Q: The target is an aminoglycoside phosphotransferase domain-containing protein from Bacillaceae.

Target sequence: MELLLGNVDKLYEWNAAANKANKLLSANLVISHRDLDPKNVLWHKDNPVLIDWESAGYVNPVHDVIETALYWSEDEDGNVEKERFFAFINGYKQKYGEIHADWSTVLENGYLGKLDWLEYNLKRSLWIECTDEEEQRMGTVQAVETIKELKNYSEAISRLVAWLKNEE

Starting minibinder: MARRKRFFEMTPEEKEEVFLRFLEAWFPNADKESLREAAKKLQDFDQRRDLISQEDSINFLLDLLRDLLEADERARRRRRRRRR

Predicted complex (target, then binder):
């Protein structure tokens, strides 16, 4: 919980930025899986099969593409590998055409999912969203990890925006 | 069934007491009045959370935890100074 105190001002800023960006992007939504990372893709004879549709819902399509590209391009340390990131995005462009977006807004919207997870786990940690002590302790652990993820993401945004602008 | 009373079955007063006991454990150095005020706010939040936007929910949780962490740290530092 000391990590929370050391980042509280930034957490307020991220929350405000995420919600402002979400309002701007909410004018254009599509139905999406919303949780397409490698663990939710099974392979049958080299054909992908998507599983775990529990998160499906409406999302801005540019946000969805970028968030998915981030998931598929992160290495074991959580660092985005530029070559893989653009391999995913360029594959999308080949199917659906060029992408034009305010990249700062798109990436600031990317805080929203992590903030949702943080809120859920803070409520678990405070006994509001849990049924036993083990679940409560896991809420604390996950809240700490999510704050670390938010911080790492915030430190990557400028670089990611620069990459996306240079590749237009 | 010795564990029949679940959290969601508790009265608002019982929930407030549960929150207070956990806050005392997590912030052992924070003053009693700060802990009780936070427990009351948490009980109110629990009852009204479905009516609160996610943005406001996050800000509430940040406000609450920040205030308690600061109260706990302040009291902890004063204890260390008294021990030299």
């Amino acid at each position: 919980m000391e990590l929370l105190l050391g980042n509280v001002d930034k957490l307020y800023e991220w929350n405000a930025a995420a919600n402002k960006a979400n309002k701007l992007l909410s004018a254009n939504l599509v139905i999406s899986h919303r949780d397409l990372d490698p663990k939710n893709v099974l392979w049958h004879k080299d054909n992908p099969v998507l599983i775990d549709w529990e998160s499906a819902g409406y999302v801005n399509p540019v946000h969805d593409v970028i968030e998915t590209a981030l998931y598929w391009s992160e290495d074991e340390d959580g660092n985005v590998e530029k070559e893989r990131f653009f391999a995913f995005i360029n594959g999308y462009k080949q199917k659906y055409g060029e992408i034009h977006a305010d990249w700062s807004t798109v990436l600031e919207n990317g805080y929203l999912g992590k903030l949702d997870w943080l809120e859920y786990n803070l409520k678990r940690s405070l006994w509001i969203e849990c049924t036993d002590e083990e679940e409560q302790r896991m809420g604390t652990v996950q809240a700490v990890e999510t704050i670390k993820e938010l911080k790492n993401y915030s430190e990557a945004i400028s670089r990611l925006v620069a990459w996306l602008k240079n590749e237009e | 069934m010795a564990r029949r009373k679940r959290f969601f079955e508790m009265t608002p007063e019982e929930k407030e007491e549960v929150f207070l006991r956990f806050l005392e454990a997590w912030f052992p150095n924070a003053d009693k009045e700060s802990l009780r005020e936070a427990a009351k706010k948490l009980q109110d939040f629990d009852q009204r959370r479905d009516l609160i936007s996610q943005e406001d929910s996050i800000n509430f949780l940040l406000d609450l935890l920040r205030d308690l962490l600061e109260a706990d740290e302040r009291a902890r530092r004063r204890r260390r100074r008294r021990r030299r």

A: All the structures and effects on binding discussed here come from computation, not from measurement.

Q: What does E70->D do in the binder's third helix?

A: It is predicted to be neutral. E70 has no steady contact with the target, and the shorter aspartate keeps the charge while only grazing target L5. The starting design remains the parent, the best design so far, on which each candidate is built.

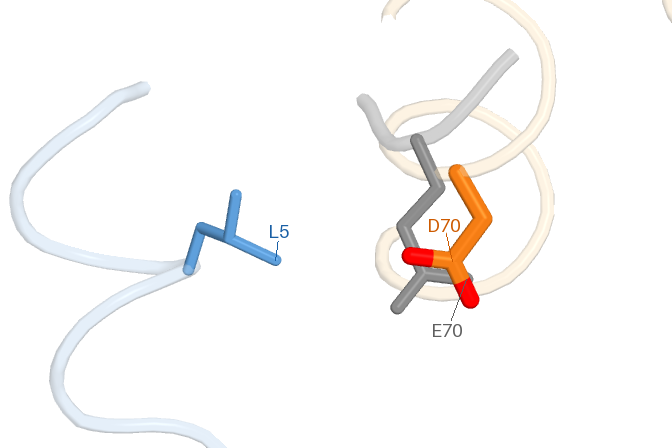
E70->D near target L5, with the old side chain in gray, the new one in orange and target residues in blue. Each close-up shows one of several predicted models, with close polar atoms joined by dashes; the discussion ignores those that don't recur across predictions.

Q: What about L61->Y with L62->E, in the same helix?

A: Predicted binding is greatly reduced, and both are discarded. In the parent, binder L61 rests against target L122, and binder L62 against target L11 and Y12. The candidate cannot be placed reliably on the target, so its contacts are unknown. Adding bulk and charge to a hydrophobic patch may be the trouble, but this pair cannot separate the two effects.

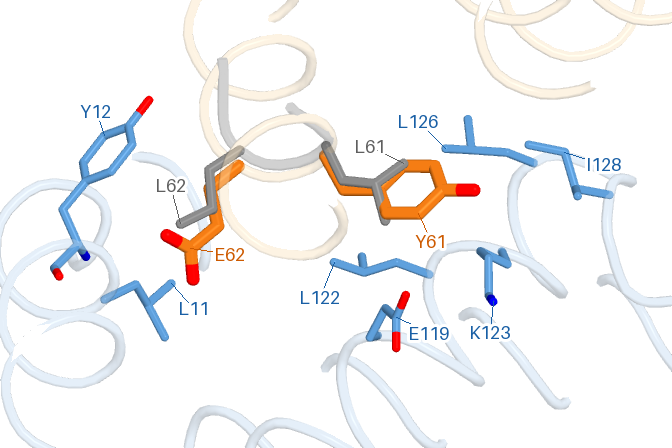
L61->Y and L62->E laid onto the parent's pose, near target L11, Y12 and L122.

Q: And lengthening a nearby acid, with D63->E?

A: Predicted binding is unchanged, so D63 stays. The aspartate lies against target Y12 and hydrogen-bonds to it through both backbone and side chain. Glutamate keeps only the backbone bond, and binder R66 also loses its hydrogen bond to Y12. Those side-chain bonds therefore appear dispensable.

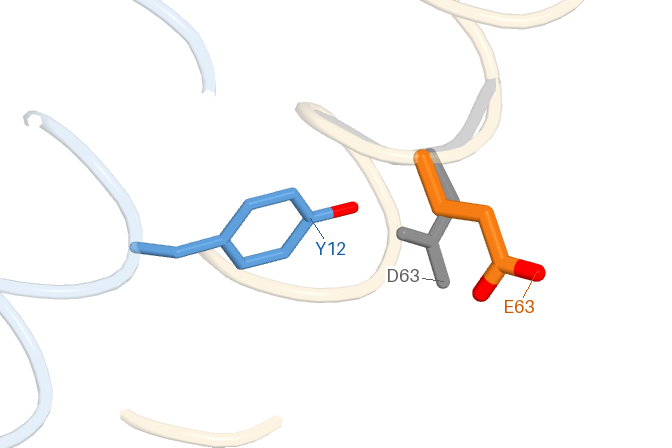
D63->E beside target Y12.

Q: How does a candidate with F22->W and R76->H fare?

A: The pair is predicted to be tolerated, without a gain, and is not kept. Binder F22, in the first helix, packs against target W127; tryptophan does too, and also reaches target Q136. Position 76, in the third helix, makes no steady contact with either side chain.

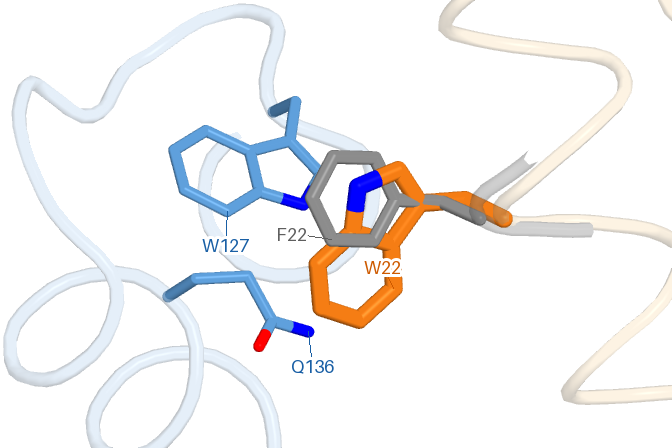
F22->W with target W127 and Q136.

Q: What happens with R36->E and I58->L?

A: Together they are predicted to be beneficial, and this candidate becomes the parent. Binder I58, in the third helix, sits against target N15, L115 and E119. Leucine keeps those neighbors and adds target L118, perhaps because branching farther from the backbone fits the site better. Position 36, in the second helix, has no steady target contact before or after. That makes L58 the likelier explanation, though the pair does not isolate it.

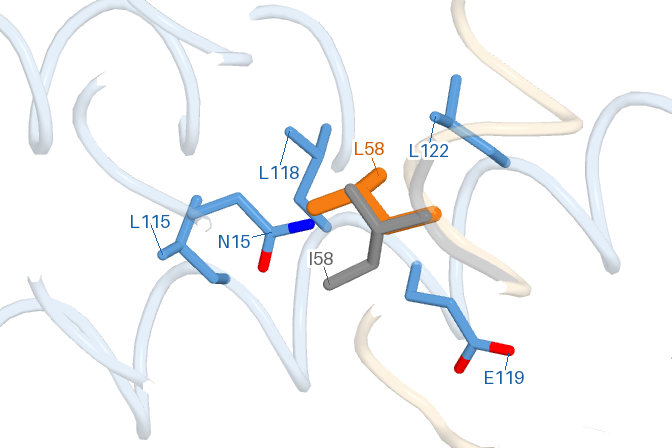
I58->L among target N15, L115, L118 and E119.

Q: Suppose this parent takes F45->W and E55->D?

A: That is predicted to be strongly deleterious, and neither is retained. In the second helix, W45 meets target K123 and I128 as the phenylalanine does. In the third, D55 still touches target N19 but lacks the backbone hydrogen bond from E55 to target N15. Binder F22 gains target S125, while binder L42 loses target L126 and binder L58 loses target L118. The larger ring or the shorter acid may shift how the helices sit.

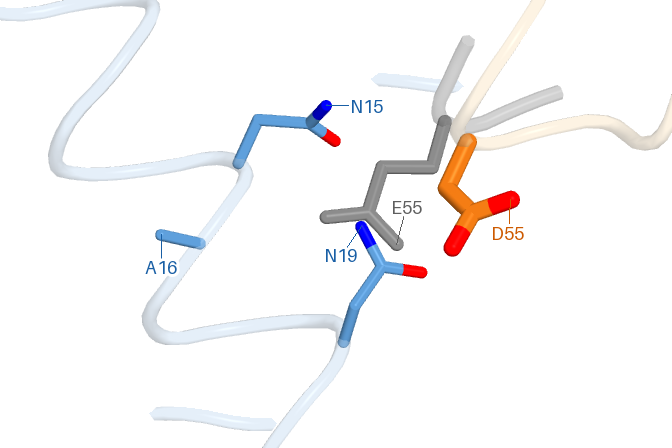
E55->D near target N15, A16 and N19.

Q: What about S57->V with L62->Y?

A: Predicted binding is sharply reduced, so the parent stands. Binder S57 hydrogen-bonds to target E119, whereas valine can only lie against that acid. Y62 retains the leucine's contacts with target L11 and Y12 but needs more room. Binder Q54 trades packing for a hydrogen bond with target D116, and binder L42 and L58 again lose target L126 and L118, respectively. The missing serine hydroxyl, the added bulk or both could be responsible.

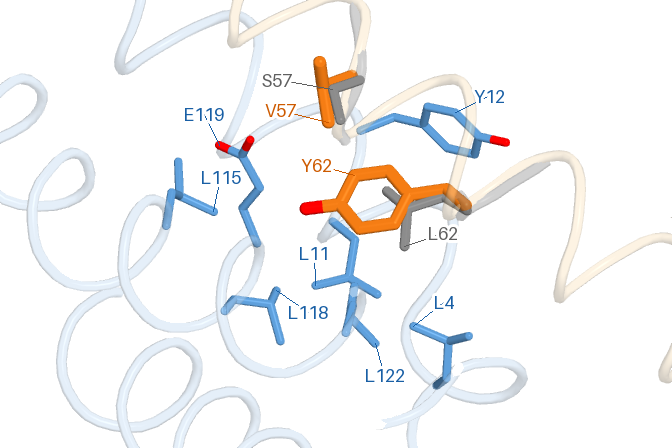
S57->V and L62->Y with target residues including L11, Y12 and E119.

Q: What does L62->E do by itself?

A: It is predicted to be severely damaging, and L62 stays. Glutamate still reaches target L11 and Y12 and adds V8, but this puts a carboxylate among hydrophobic side chains, where shedding its water is probably costly. Binder D63 also loses its backbone hydrogen bond to target Y12. This substitution could suffice to explain the earlier result with L61->Y, and it shows that touching more residues need not mean a better fit.

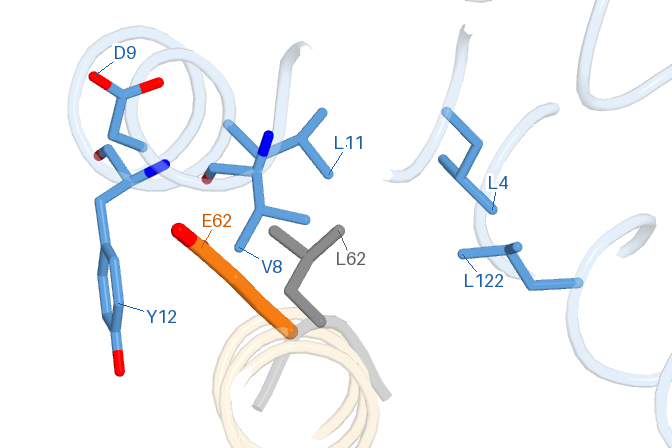
L62->E among target V8, L11 and Y12.

Q: And L42->A, in the second helix?

A: This is predicted to be harmful and is dropped. Binder L42 covers target L126, while alanine touches target I128 instead. The surroundings rearrange: binder F19 moves from target I128 to L126, and binder R49 stops packing against I128. A new backbone hydrogen bond between binder F7 and target T131 apparently cannot make up for the lost hydrophobic bulk.

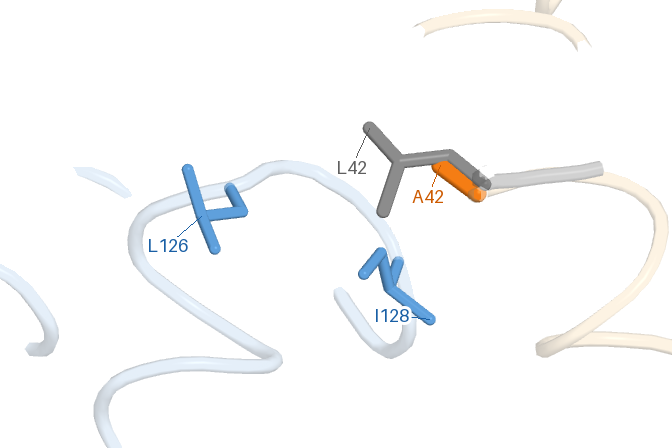
L42->A beside target L126 and I128.

Q: How about R66->E with E73->M, both in the third helix?

A: The combination is predicted to be harmless, but it does not displace the parent. Binder R66 forms a salt bridge with target D9; glutamate puts a like charge there while still touching target V8. M73 just brushes target L5, where E73 has no steady contact. Tolerance of the charge reversal suggests that the salt bridge contributes little.

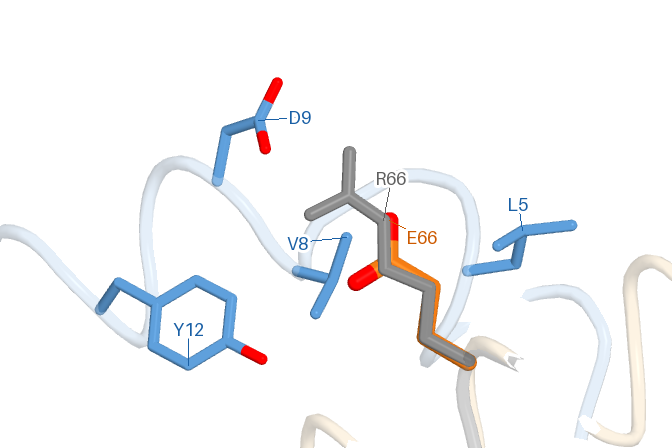
R66->E near target V8, D9 and Y12.

Q: What comes of F22->Q?

A: Predicted binding is improved, and Q22 joins E36 and L58 in the new parent. The phenylalanine packs against target L126 and W127. Glutamine remains against W127 and forms hydrogen bonds with both it and target Q136. Binder F7 also gains contact with target I128, and binder W26 with target S125. Since tryptophan reaches W127 and Q136 without a predicted gain, the amide's hydrogen bonding is a plausible source of the advantage.

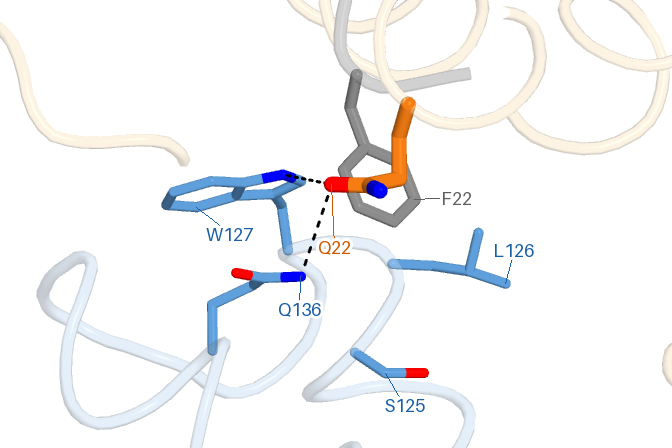
F22->Q with target S125, L126, W127 and Q136.

Q: What is the effect of A25->D with R66->K?

A: It is predicted to be neutral, and neither is carried forward. Position 25, in the first helix, has no steady target contact either way. Lysine preserves the salt bridge with target D9 and leans on target V8 rather than Y12, a modest change between two long, positive side chains.

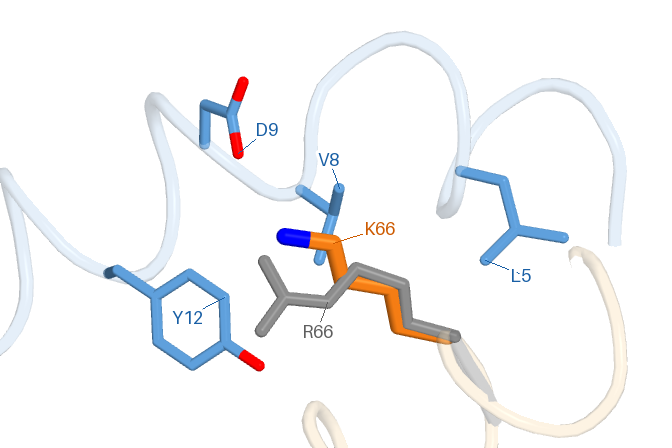
R66->K beside target V8, D9 and Y12.

Q: And an aromatic ring there, with R66->Y?

A: Predicted binding is unchanged, so the parent keeps R66. Tyrosine gives up the salt bridge with target D9 and the contact with Y12, settling against target V8. As a lone substitution, it is cleaner evidence that this position does not need a positive charge.

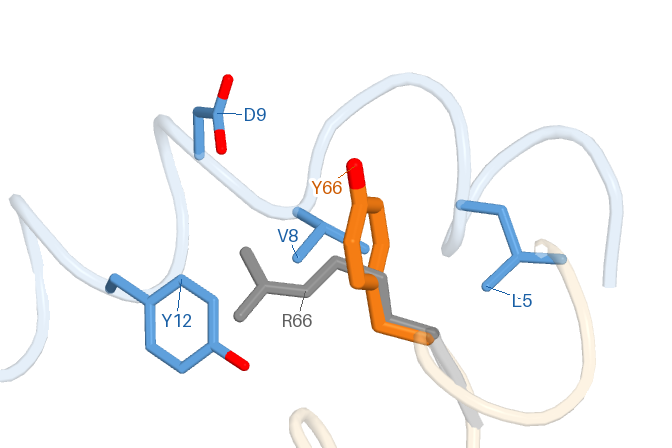
R66->Y with target V8, D9 and Y12.

Q: What about R4->S together with L69->Y?

A: They are predicted to be tolerated, leaving the parent as it is. Serine removes the salt bridge between binder R4, in the N-terminal loop, and target E133. In the third helix, tyrosine takes over the leucine's contact with target L5. The loop's charge pair seems optional, and position 69 seems to have room for a ring.

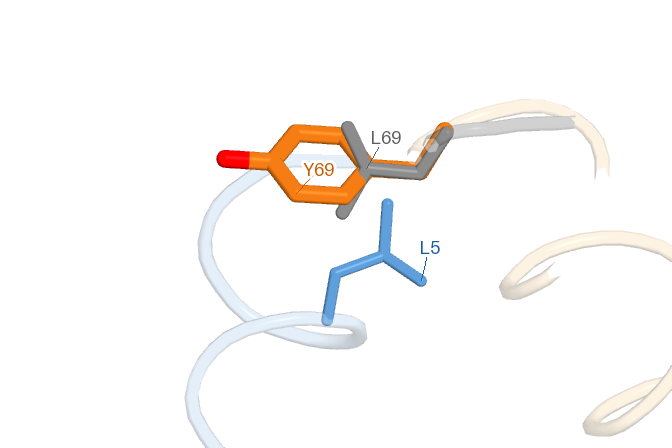
L69->Y against target L5.

Q: How do two methionines, Q54->M and L69->M, compare with the parent?

A: They are predicted to be neutral and are not adopted. Binder Q54, early in the third helix, touches target D116, and methionine extends across target L115 and E119 as well. M69 meets target L5 just as leucine does. The contacts do not explain why the broader packing brings no gain.

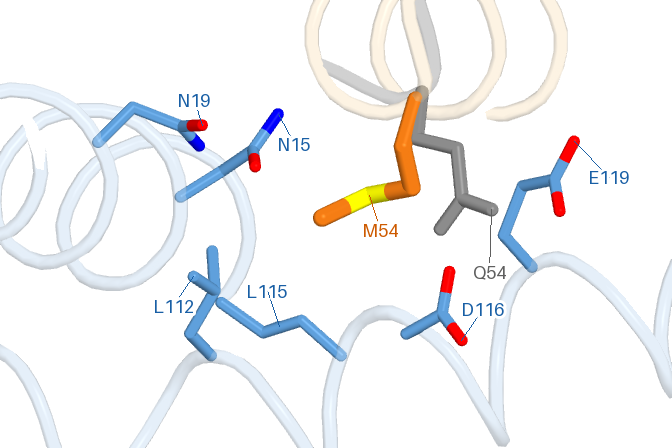
Q54->M near target L115, D116 and E119.

Q: What follows from R4->K and L58->Q?

A: Predicted binding is reduced, and the candidate is set aside. K4 loses the salt bridge with target E133. Q58 hydrogen-bonds to target D116 and still touches E119, but abandons the leucine's packing against target N15, L115 and L118. Binder E55 also loses its backbone bond to target N15, and binder N59 its packing against target Y12. Because the candidate with R4->S tolerates losing the same salt bridge, the polar residue at 58 is the likelier cause.

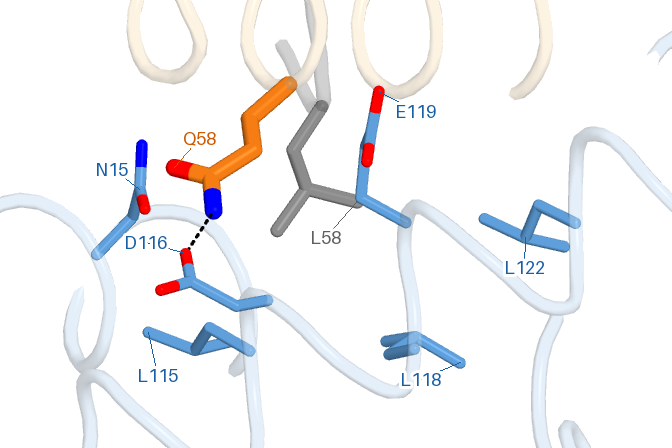
L58->Q among target N15, L115, D116, L118 and E119.

Q: What does the same exchange do farther along the helix, as L65->Q?

A: There it is predicted to be harmless, though L65 stays. Leucine contacts target M1 and L4, and glutamine keeps only L4. This spot by the target's N-terminus may be exposed enough for an amide to stay hydrated.

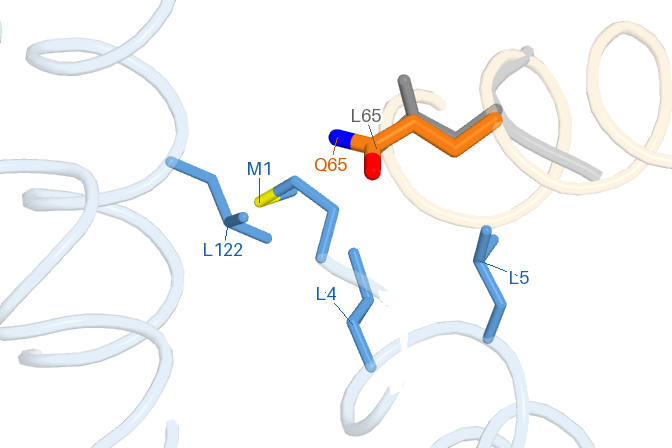
L65->Q near target M1 and L4.

Q: And L61->F with R66->D?

A: Predicted binding is unchanged, and the parent is retained. Binder L61 touches target L122, while phenylalanine also reaches target K123 and L126. D66 rests against target V8, without the arginine's salt bridge to D9 or its contact with Y12. A gain and a loss could be canceling, but the tolerance of position 66 suggests that both effects are small.

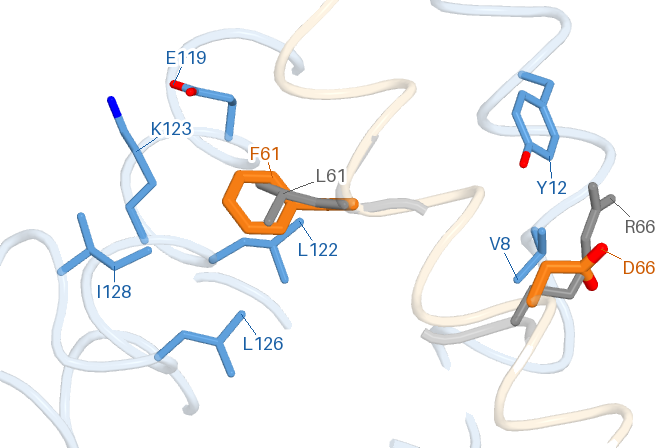
L61->F and R66->D with target V8, Y12, L122, K123 and L126.

Q: Which design is best overall?

A: It is the parent carrying F22->Q, R36->E and I58->L. Its predicted binding is greatly improved over the start, and its interface is modeled with confidence.

Final sequence: MARRKRFFEMTPEEKEEVFLRQLEAWFPNADKESLEEAAKKLQDFDQRRDLISQEDSLNFLLDLLRDLLEADERARRRRRRRRR

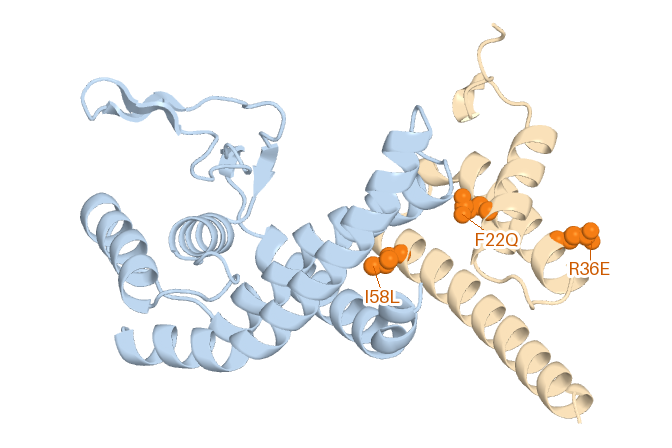
The final complex, with the target in pale blue, the binder in pale orange and the side chains from F22->Q, R36->E and I58->L as orange spheres.

Q: What does this target want from a binder?

A: The predictions favor a hydrophobic face on the binder's third helix, with L58 against target L115 and L118, L62 against target V8, L11 and Y12, and leucine or phenylalanine at 61 against target L122. Beside it, they favor substantial nonpolar side chains over target L126 and I128, supplied by binder L42, F19 and F45. At binder position 22 they prefer glutamine, which can hydrogen-bond to target W127 and Q136, over an aromatic ring.

Binder positions 4, 63, 65, 66, 69 and 70 look permissive, and the salt bridges to target D9 and E133 seem to matter little. The clearest things to avoid are an acid at binder position 62 and trimming 42 to alanine, and probably also a polar side chain at 58. The predictions also favor keeping binder F45, E55 and S57 and avoiding tyrosine at 62, although that evidence comes only from paired substitutions.